Researcher: The target is a SnoaL-like domain-containing protein from Alteromonadaceae: MSSLSQLFFDDYARAYEQYDARAVADMYFVPAVIMSDERKNVYTTPEAIAEVIDDLMDRLQSIGAALCEAEVCQTMRLSENIMFSNVKWTFKNVQEQKLFSCFVSYTLQSEGESLKIIVSVIDDEERELERLLFTTA

The starting minibinder is: MSDDDDDEEDEEDEEMEEETERMIRQNSKYLKYADELYDEVLKKKDEDDDEEIEAILEFLEVVLQAFRLAKRKLERQLKRQRRR

The two are predicted to dock like this:
């Protein structure tokens, strides 16, 4: 039903598959909040966001991530220009074997005809993300 | 006795209700994290009162309000799902 959010996160997934950290960072508003159970911060420049994304991409590459799929589980409009989306991410290798899944909740702001992320919150419910991305093989 | 609850979709309704409850718990956690982040930045304002820190605090107020709104909408959704 909410095709705008799904299209946005499909594009986001495509940029991750191409390991294009700047393309991902450009989908964020500035400033933006990125947080998880362990860490939280405000990022005030596109360069700072791109550095966070590039670090994550390096870790994804180290475990062989090649495919990235987004499923928008729920989206809702919070105000005229603010939306909330809960997204399930699945990463797979070149053999299409699942490496892990995680949920990320996003707060999105409308910018003209497009959306920008102002908040992302990583929910590592299966602990697979922490294990795979922070303890490289 | 509720005549509106007799559909074969009761199993899907329970799954939607559980999903909504989970998201409410997650949004409460996110609101707490955002509030903690706000307090951390506020401490930095006491040390270095510049325009960038003020702008960050104003942005974080938007973030806090967004989480409050999301939680409120989810709570109303849950109430509608549970209506009897």
């Amino acid at each position: 039903m909410s095709s705008l959010s799904q299209l946005f996160f499909d594009d986001y997934a495509r940029a991750y598959e191409q390991y294009d950290a700047r393309a991902v960072a450009d989908m964020y508003f500035v400033p933006a909040v990125i947080m998880s159970d362990e860490r939280k911060n405000v990022y005030t420049t596109p360069e700072a966001i791109a550095e966070v994304i590039d670090d994550l991409m390096d870790r994804l590459q180290s475990i062989g991530a090649a495919l990235c799929e987004a499923e928008v589980c729920q989206t809702m409009r919070l105000s005229e220009n603010i939306m909330f989306s809960n997204v399930k991410w699945t990463f797979k290798n070149v053999q299409e074997q699942k490496l892990f899944s995680c949920f990320v909740s996003y707060t999105l702001q409308s910018e003209g005809e497009s959306l920008k992320i102002i908040v992302s919150v990583i929910d590592d419910e299966e602990r697979e993300l922490e294990r795979l991305l922070f303890t490289t093989a | 006795m509720s005549d509106d609850d007799d559909d074969e979709e009761d199993e899907e309704d329970e799954e939607m209700e559980e999903e909504t409850e989970r998201m409410i718990r997650q949004n409460s956690k996110y609101l707490k994290y955002a509030d903690e982040l706000y307090d951390e930045v506020l401490k930095k304002k006491d040390e270095d009162d510049d325009e960038e820190i003020e702008a960050i605090l104003e942005f974080l107020e938007v973030v806090l309000q967004a989480f409050r709104l999301a939680k409120r909408k989810l709570e109303r959704q849950l109430k509608r799902q549970r209506r009897r």

Modeller: Every structure here, and every gain, loss or tie, is computed rather than measured.

Researcher: The first trial is M23F/A70G. Binder Met23 rests against target Gln74, Phe84 and Asn86, and binder Ala70 against target Leu78. What happens to binding?

Modeller: It is predicted to fall sharply. Phe23 trades target Phe84 for Cys73, and Gly70 only grazes the target. The ring may fit poorly, or glycine may loosen the second helix.

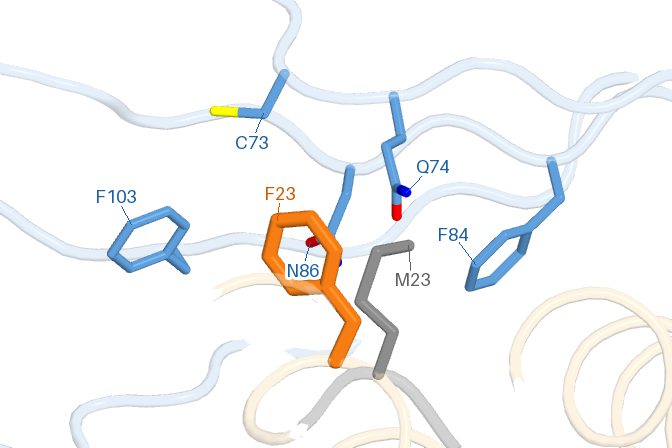
M23F, old side chain gray and new orange, with target Gln74, Phe84 and Asn86 in blue. Here and below, any dashes link polar atoms that lie close in one sampled model; the text goes by what most predictions agree on, which may be fewer bonds.

Researcher: Binder Tyr30 hydrogen-bonds to target Ser105, and binder Tyr33 to target Asp37. Does Y30Q/Y33F help or hurt?

Modeller: It hurts predicted binding. Gln30 still touches target Val121 and Phe33 still meets target Met35, but both hydrogen bonds vanish. Losing those, or the ring at position 30, may be responsible.

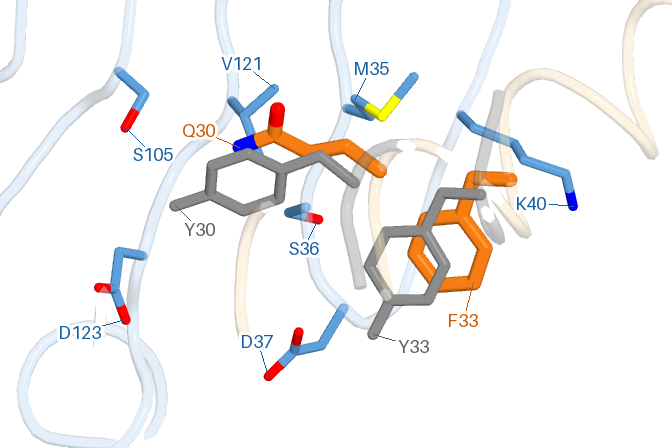
Y30Q/Y33F with target Met35, Asp37, Ser105 and Val121.

Researcher: Binder Glu19 just brushes target Cys73, while binder Met23 lies against target Gln74, Phe84 and Asn86. Should E19I/M23N go into affinity maturation?

Modeller: Yes; it boosts predicted binding and becomes the parent. Ile19 nestles against target Cys73 and Gln74. Asn23 hydrogen-bonds to target Gln74 and Asn86, and binder Thr20 also bonds to that glutamine. A small amide plausibly suits these polar neighbours, though either swap could drive the gain.

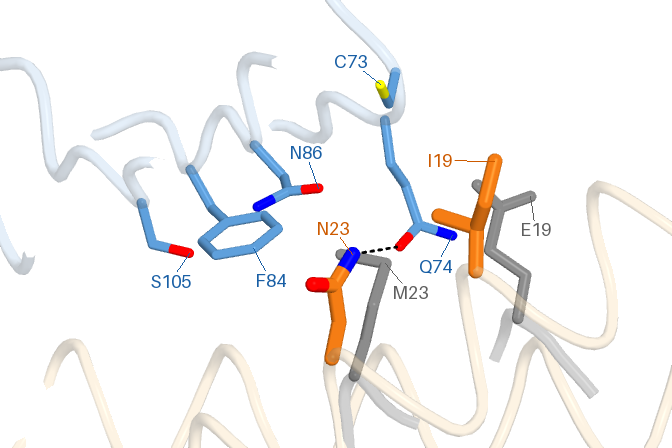
E19I/M23N with target Cys73, Gln74, Phe84 and Asn86.

Researcher: On the binder's second helix, Leu60, Val63 and Leu74 touch target Val42, Val119 and Met76, respectively. Would L60V/V63Y/L74Q hurt how it sticks?

Modeller: Yes, it's predicted to hurt badly. No reliable bound arrangement emerges. Changing size and polarity together may spoil these hydrophobic contacts.

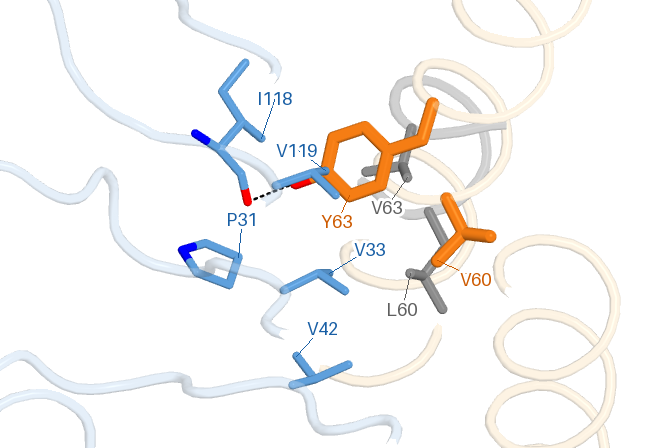
L60V/V63Y with target Val33, Val42 and Val119.

Researcher: L60R/L74I replaces the binder leucines against target Val42 and Met76. What happens to binding?

Modeller: It is expected to drop steeply, and the binder's placement becomes uncertain. Arginine's charge may be unwelcome beside valine, though isoleucine could contribute.

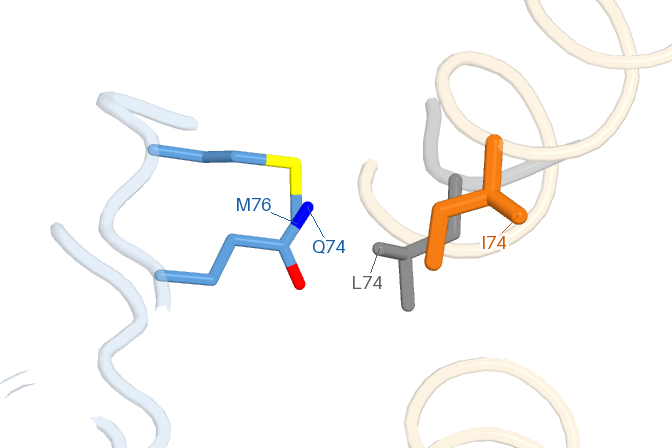
L74I with target Gln74 and Met76.

Researcher: Binder Asn23 bonds to target Gln74 and Asn86, binder Glu36 forms a salt bridge with target Lys40, and binder Glu40 has no steady partner. Does N23K/E36R/E40A help or hurt?

Modeller: It hurts greatly in the prediction, leaving no trustworthy complex. Lysine may not fit the amide's site, and arginine could repel target Lys40.

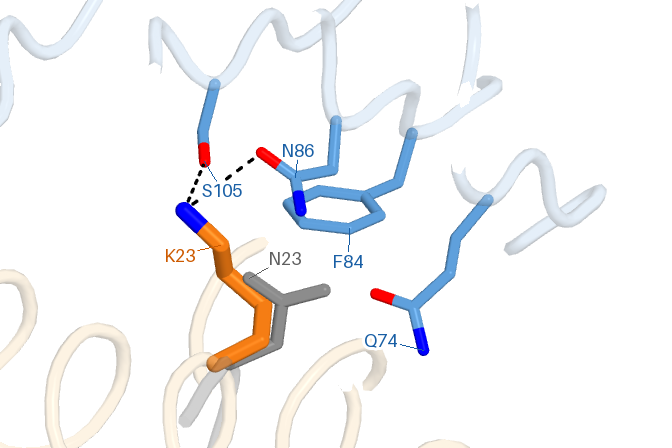
N23K with target Gln74, Phe84 and Asn86.

Researcher: N23I/E36A/F59Y alters that same asparagine and salt bridge, plus binder Phe59, which sits against target Pro31, Ala32, Val33 and Ile118. Should it go forward?

Modeller: No; it severely undermines modelled binding. Tyr59 adds hydrogen bonds to the target backbone, but Ile23 cannot make the amide's bonds and Ala36 loses the bridge. Those losses may outweigh the addition.

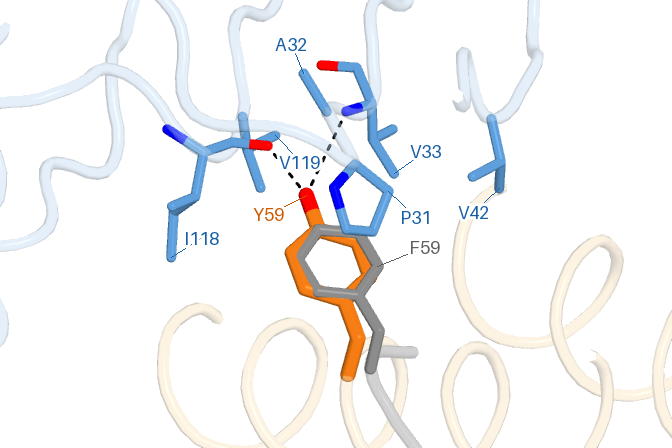
F59Y with target Pro31, Ala32, Val33 and Ile118.

Researcher: Would F59Y/L60Q/L74M hurt? It changes that phenylalanine and the binder leucines on target Val42 and Met76.

Modeller: Yes, a large loss is predicted. Tyr59 again bonds to the target backbone, and the other replacements keep their partners, but binder Ile19 and Thr20 lose hold of target Gln74. The first helix may have shifted unfavorably.

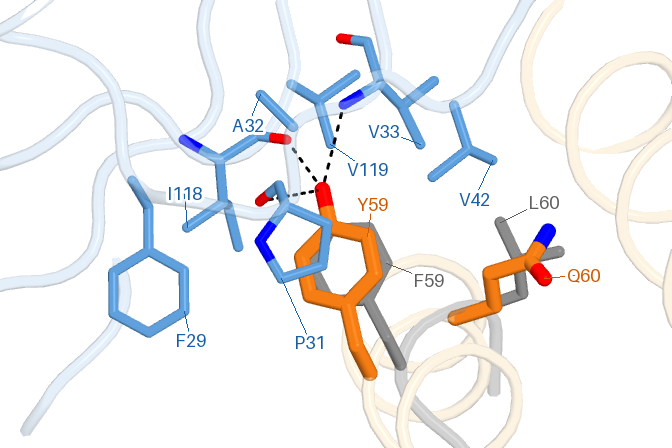
F59Y/L60Q with target Pro31, Val33, Val42 and Ile118.

Researcher: Binder Thr20 bonds to target Gln74, binder Lys73 to the backbone of target Arg77, and binder Leu74 touches target Met76. What happens with T20N/K73I/L74V?

Modeller: Predicted binding plunges, with no dependable pose. Isoleucine lacks lysine's hydrogen-bond donor, and adjacent beta-branched residues may weaken the helix.

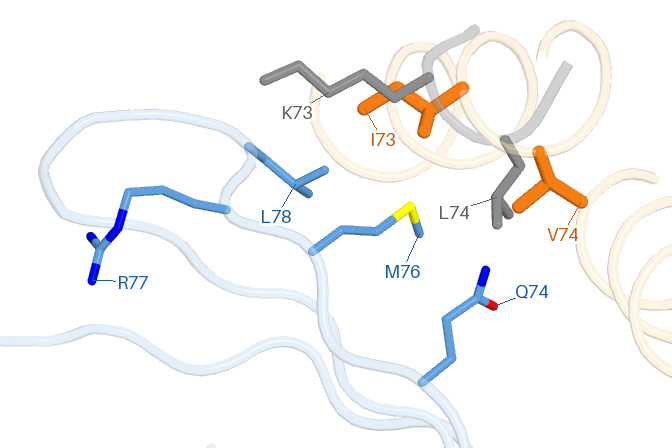
K73I/L74V with target Met76, Arg77 and Leu78.

Researcher: Binder Met16 skims target Cys73 and Gln74, binder Arg25 pairs with target Glu125, and binder Leu74 meets target Met76. Does M16R/R25Q/L74P help or hurt?

Modeller: It hurts computed binding. Pro74 keeps its contact, but Arg16 and Gln25 hold nothing steadily, and binder Asn23 loses its bond to target Asn86. The missing salt bridge or proline's helix strain could matter.

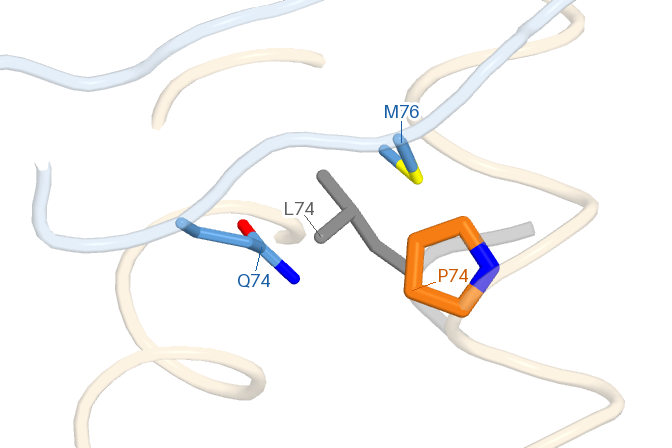
L74P with target Gln74 and Met76.

Researcher: Binder Tyr33 spans target Met35, Asp37 and Lys40, and binder Ala70 touches target Leu78. Should Y33D/A70L go into affinity maturation?

Modeller: Optional; predicted binding is about the same, so the parent stays. Asp33 keeps only target Lys40, while Leu70 additionally reaches target Phe84. A loss and a gain may cancel, or both may matter little.

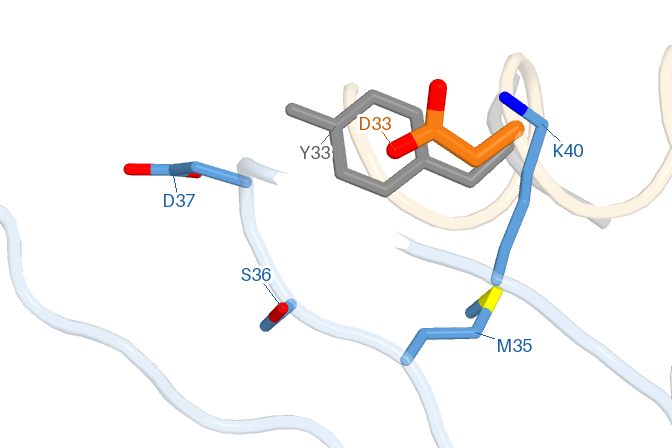
Y33D with target Met35, Asp37 and Lys40.

Researcher: Would E36P/L74V hurt, given that binder Glu36 pairs with target Lys40 and binder Leu74 leans on target Met76?

Modeller: Yes, it's predicted to hurt severely, and the binder finds no convincing position. Proline removes the charge and may kink the first helix, though valine's share is unknown.

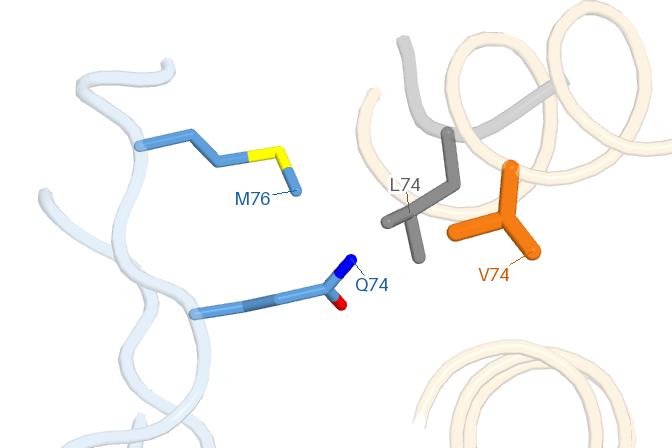
L74V with target Gln74 and Met76.

Researcher: Binder Met16 lightly and Ile19 more firmly touch target Cys73 and Gln74. Binder Leu37 contacts target Val33, Asn41 and Val42. What happens with M16V/I19S/L37T?

Modeller: Binding is expected to fall a long way, and the complex is uncertain. Smaller, more polar residues probably give up packing at two separate patches.

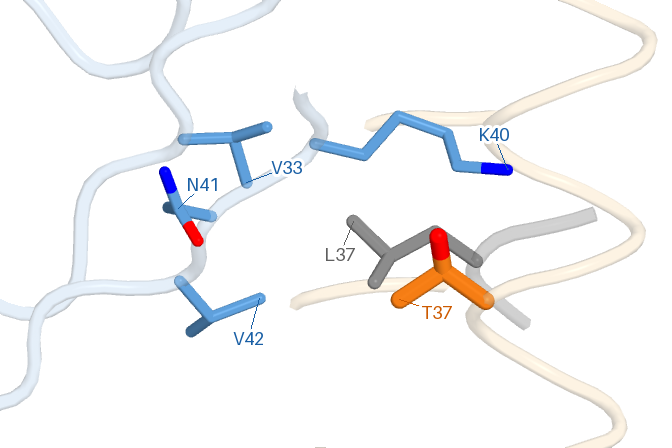
L37T with target Val33, Asn41 and Val42.

Researcher: Binder Ile19 lies against target Cys73 and Gln74, and binder Gln77 hydrogen-bonds to the latter. Does I19E/Q77D help or hurt?

Modeller: It hurts modelled binding heavily. The restored Glu19 makes only glancing contact, Asp77 has no steady partner, and binder Thr20 loses its bond. This suggests that the grip around target Gln74 matters.

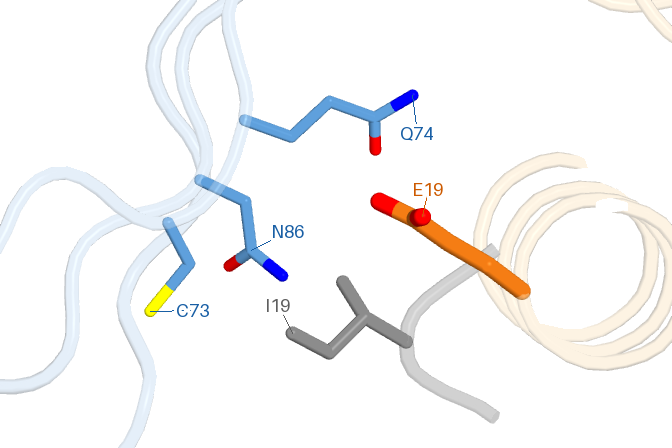
I19E with target Cys73, Gln74 and Asn86.

Researcher: Binder Asn27 grazes target Phe84, binder Leu37 covers target Val33 and Val42, and binder Val63 meets target Val119. Should N27F/L37N/V63A go forward?

Modeller: No; predicted binding is far weaker, without a credible pose. Thinning the hydrophobic cover over those valines is one possible cause, and phenylalanine's bulk another.

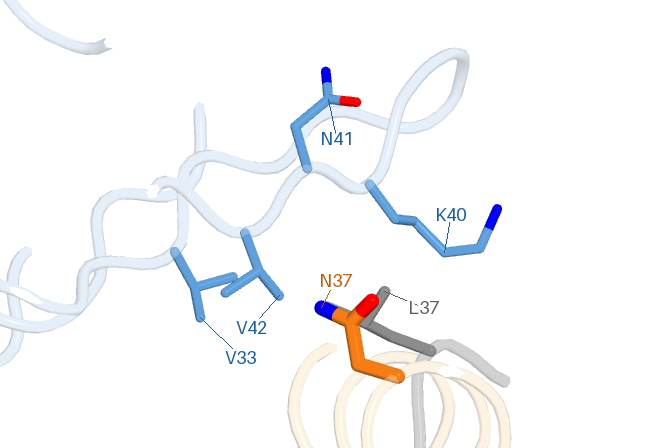
L37N with target Val33, Asn41 and Val42.

Researcher: Binder Gln26 contacts target Asp123 and Glu125, binder Tyr30 contacts target Ser105 and Val121, and binder Glu40 has no lasting contact. Would Q26R/Y30E/E40D hurt?

Modeller: Yes, it's predicted to hurt a lot. Arg26 gains a salt bridge to target Asp37, but Glu30 keeps only target Val121, and Asp40 stays unengaged. Replacing a ring with an acid near target Asp123 may be costly.

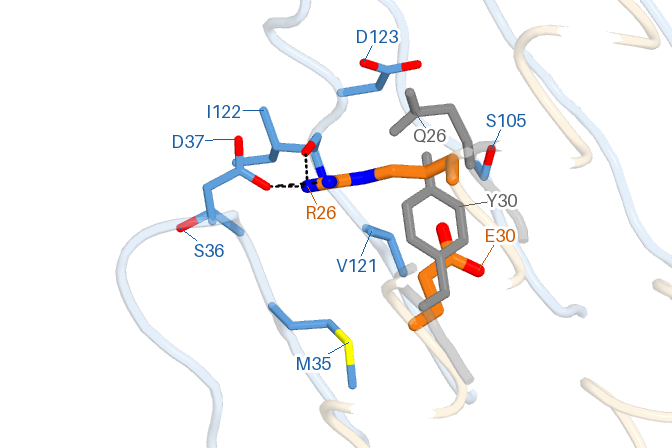
Q26R/Y30E with target Asp37, Ser105, Val121 and Asp123.

Researcher: Y30H/E47R/D50T changes that tyrosine on target Ser105 and Val121, plus binder Glu47 in the first helix and Asp50 in the loop, neither steadily touching the target. What happens to binding?

Modeller: It is predicted to rise, and this becomes the parent. His30 stays on target Val121 and hydrogen-bonds to target Asp123 instead of Ser105. Binder Lys29 gains a salt bridge to that aspartate. A compact ring that donates hydrogen bonds may suit this acidic patch, although Arg47 and Thr50, still unengaged, could help indirectly.

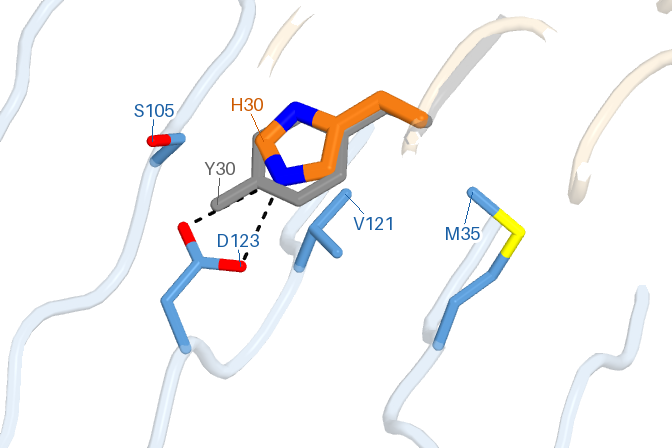
Y30H with target Ser105, Val121 and Asp123.

Researcher: Binder Glu18 has no stable partner, binder Ala66 brushes target Leu78, Ile82 and Thr107, and binder Gln77 now just skims target Gln74. Does E18P/A66N/Q77Y help or hurt?

Modeller: It hurts predicted binding greatly, leaving no reliable contacts to explain why. Proline may disrupt the first helix, or asparagine may crowd a largely nonpolar spot.

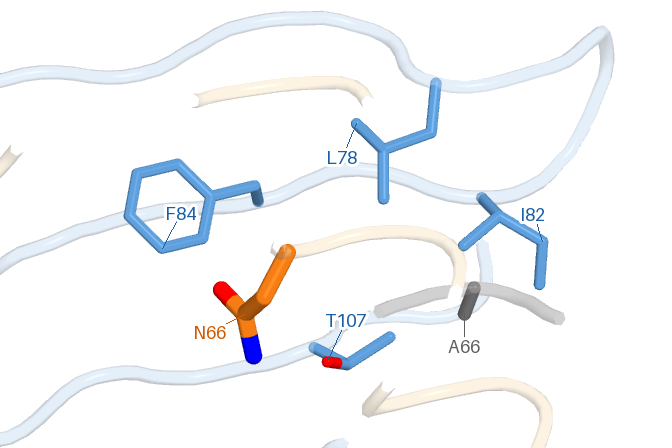
A66N laid onto the parent's pose, with target Leu78, Ile82 and Thr107.

Researcher: Which design is best overall?

Modeller: The one carrying E19I/M23N/Y30H/E47R/D50T, with a confidently modelled interface and far better predicted binding than the start: MSDDDDDEEDEEDEEMEEITERNIRQNSKHLKYADELYDEVLKKKDRDDTEEIEAILEFLEVVLQAFRLAKRKLERQLKRQRRR

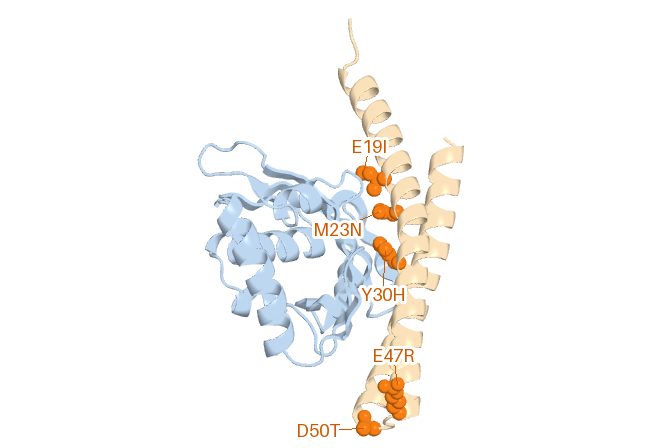
The final complex, target pale blue and binder pale orange, with side chains changed from the start as orange spheres.

Researcher: What does this target want from a binder?

Modeller: Swaps always come in groups here, so individual preferences are inferred. On the binder's first helix, the predictions favor a hydrophobic residue at 19 against target Cys73 and Gln74, and small hydrogen-bonding residues at 20 and 23 for target Gln74 and Asn86. They also favor a polar ring at 30, such as histidine, between target Val121 and Asp123. Positive charges at binder 25 and 29 complement target Glu125, Asp37 and Asp123.

Much of the remaining interface is hydrophobic. Binder Leu37, Ile56, Phe59, Leu60, Val63 and Phe67 cover the target strands around Val33, Val42 and Val119, while binder Leu69, Ala70 and Leu74 meet target Leu78 and Met76. Binder positions 33 and 70 tolerate at least one paired change.

The predictions argue against polar replacements at binder 37 and 60, acids at 19 and 30, bulkier residues at 23, and prolines within helices. Every variant replacing binder Leu74 also fares worse. Extra hydrogen bonds, like those of binder Tyr59, do not ensure better predicted binding when established contacts are lost alongside them.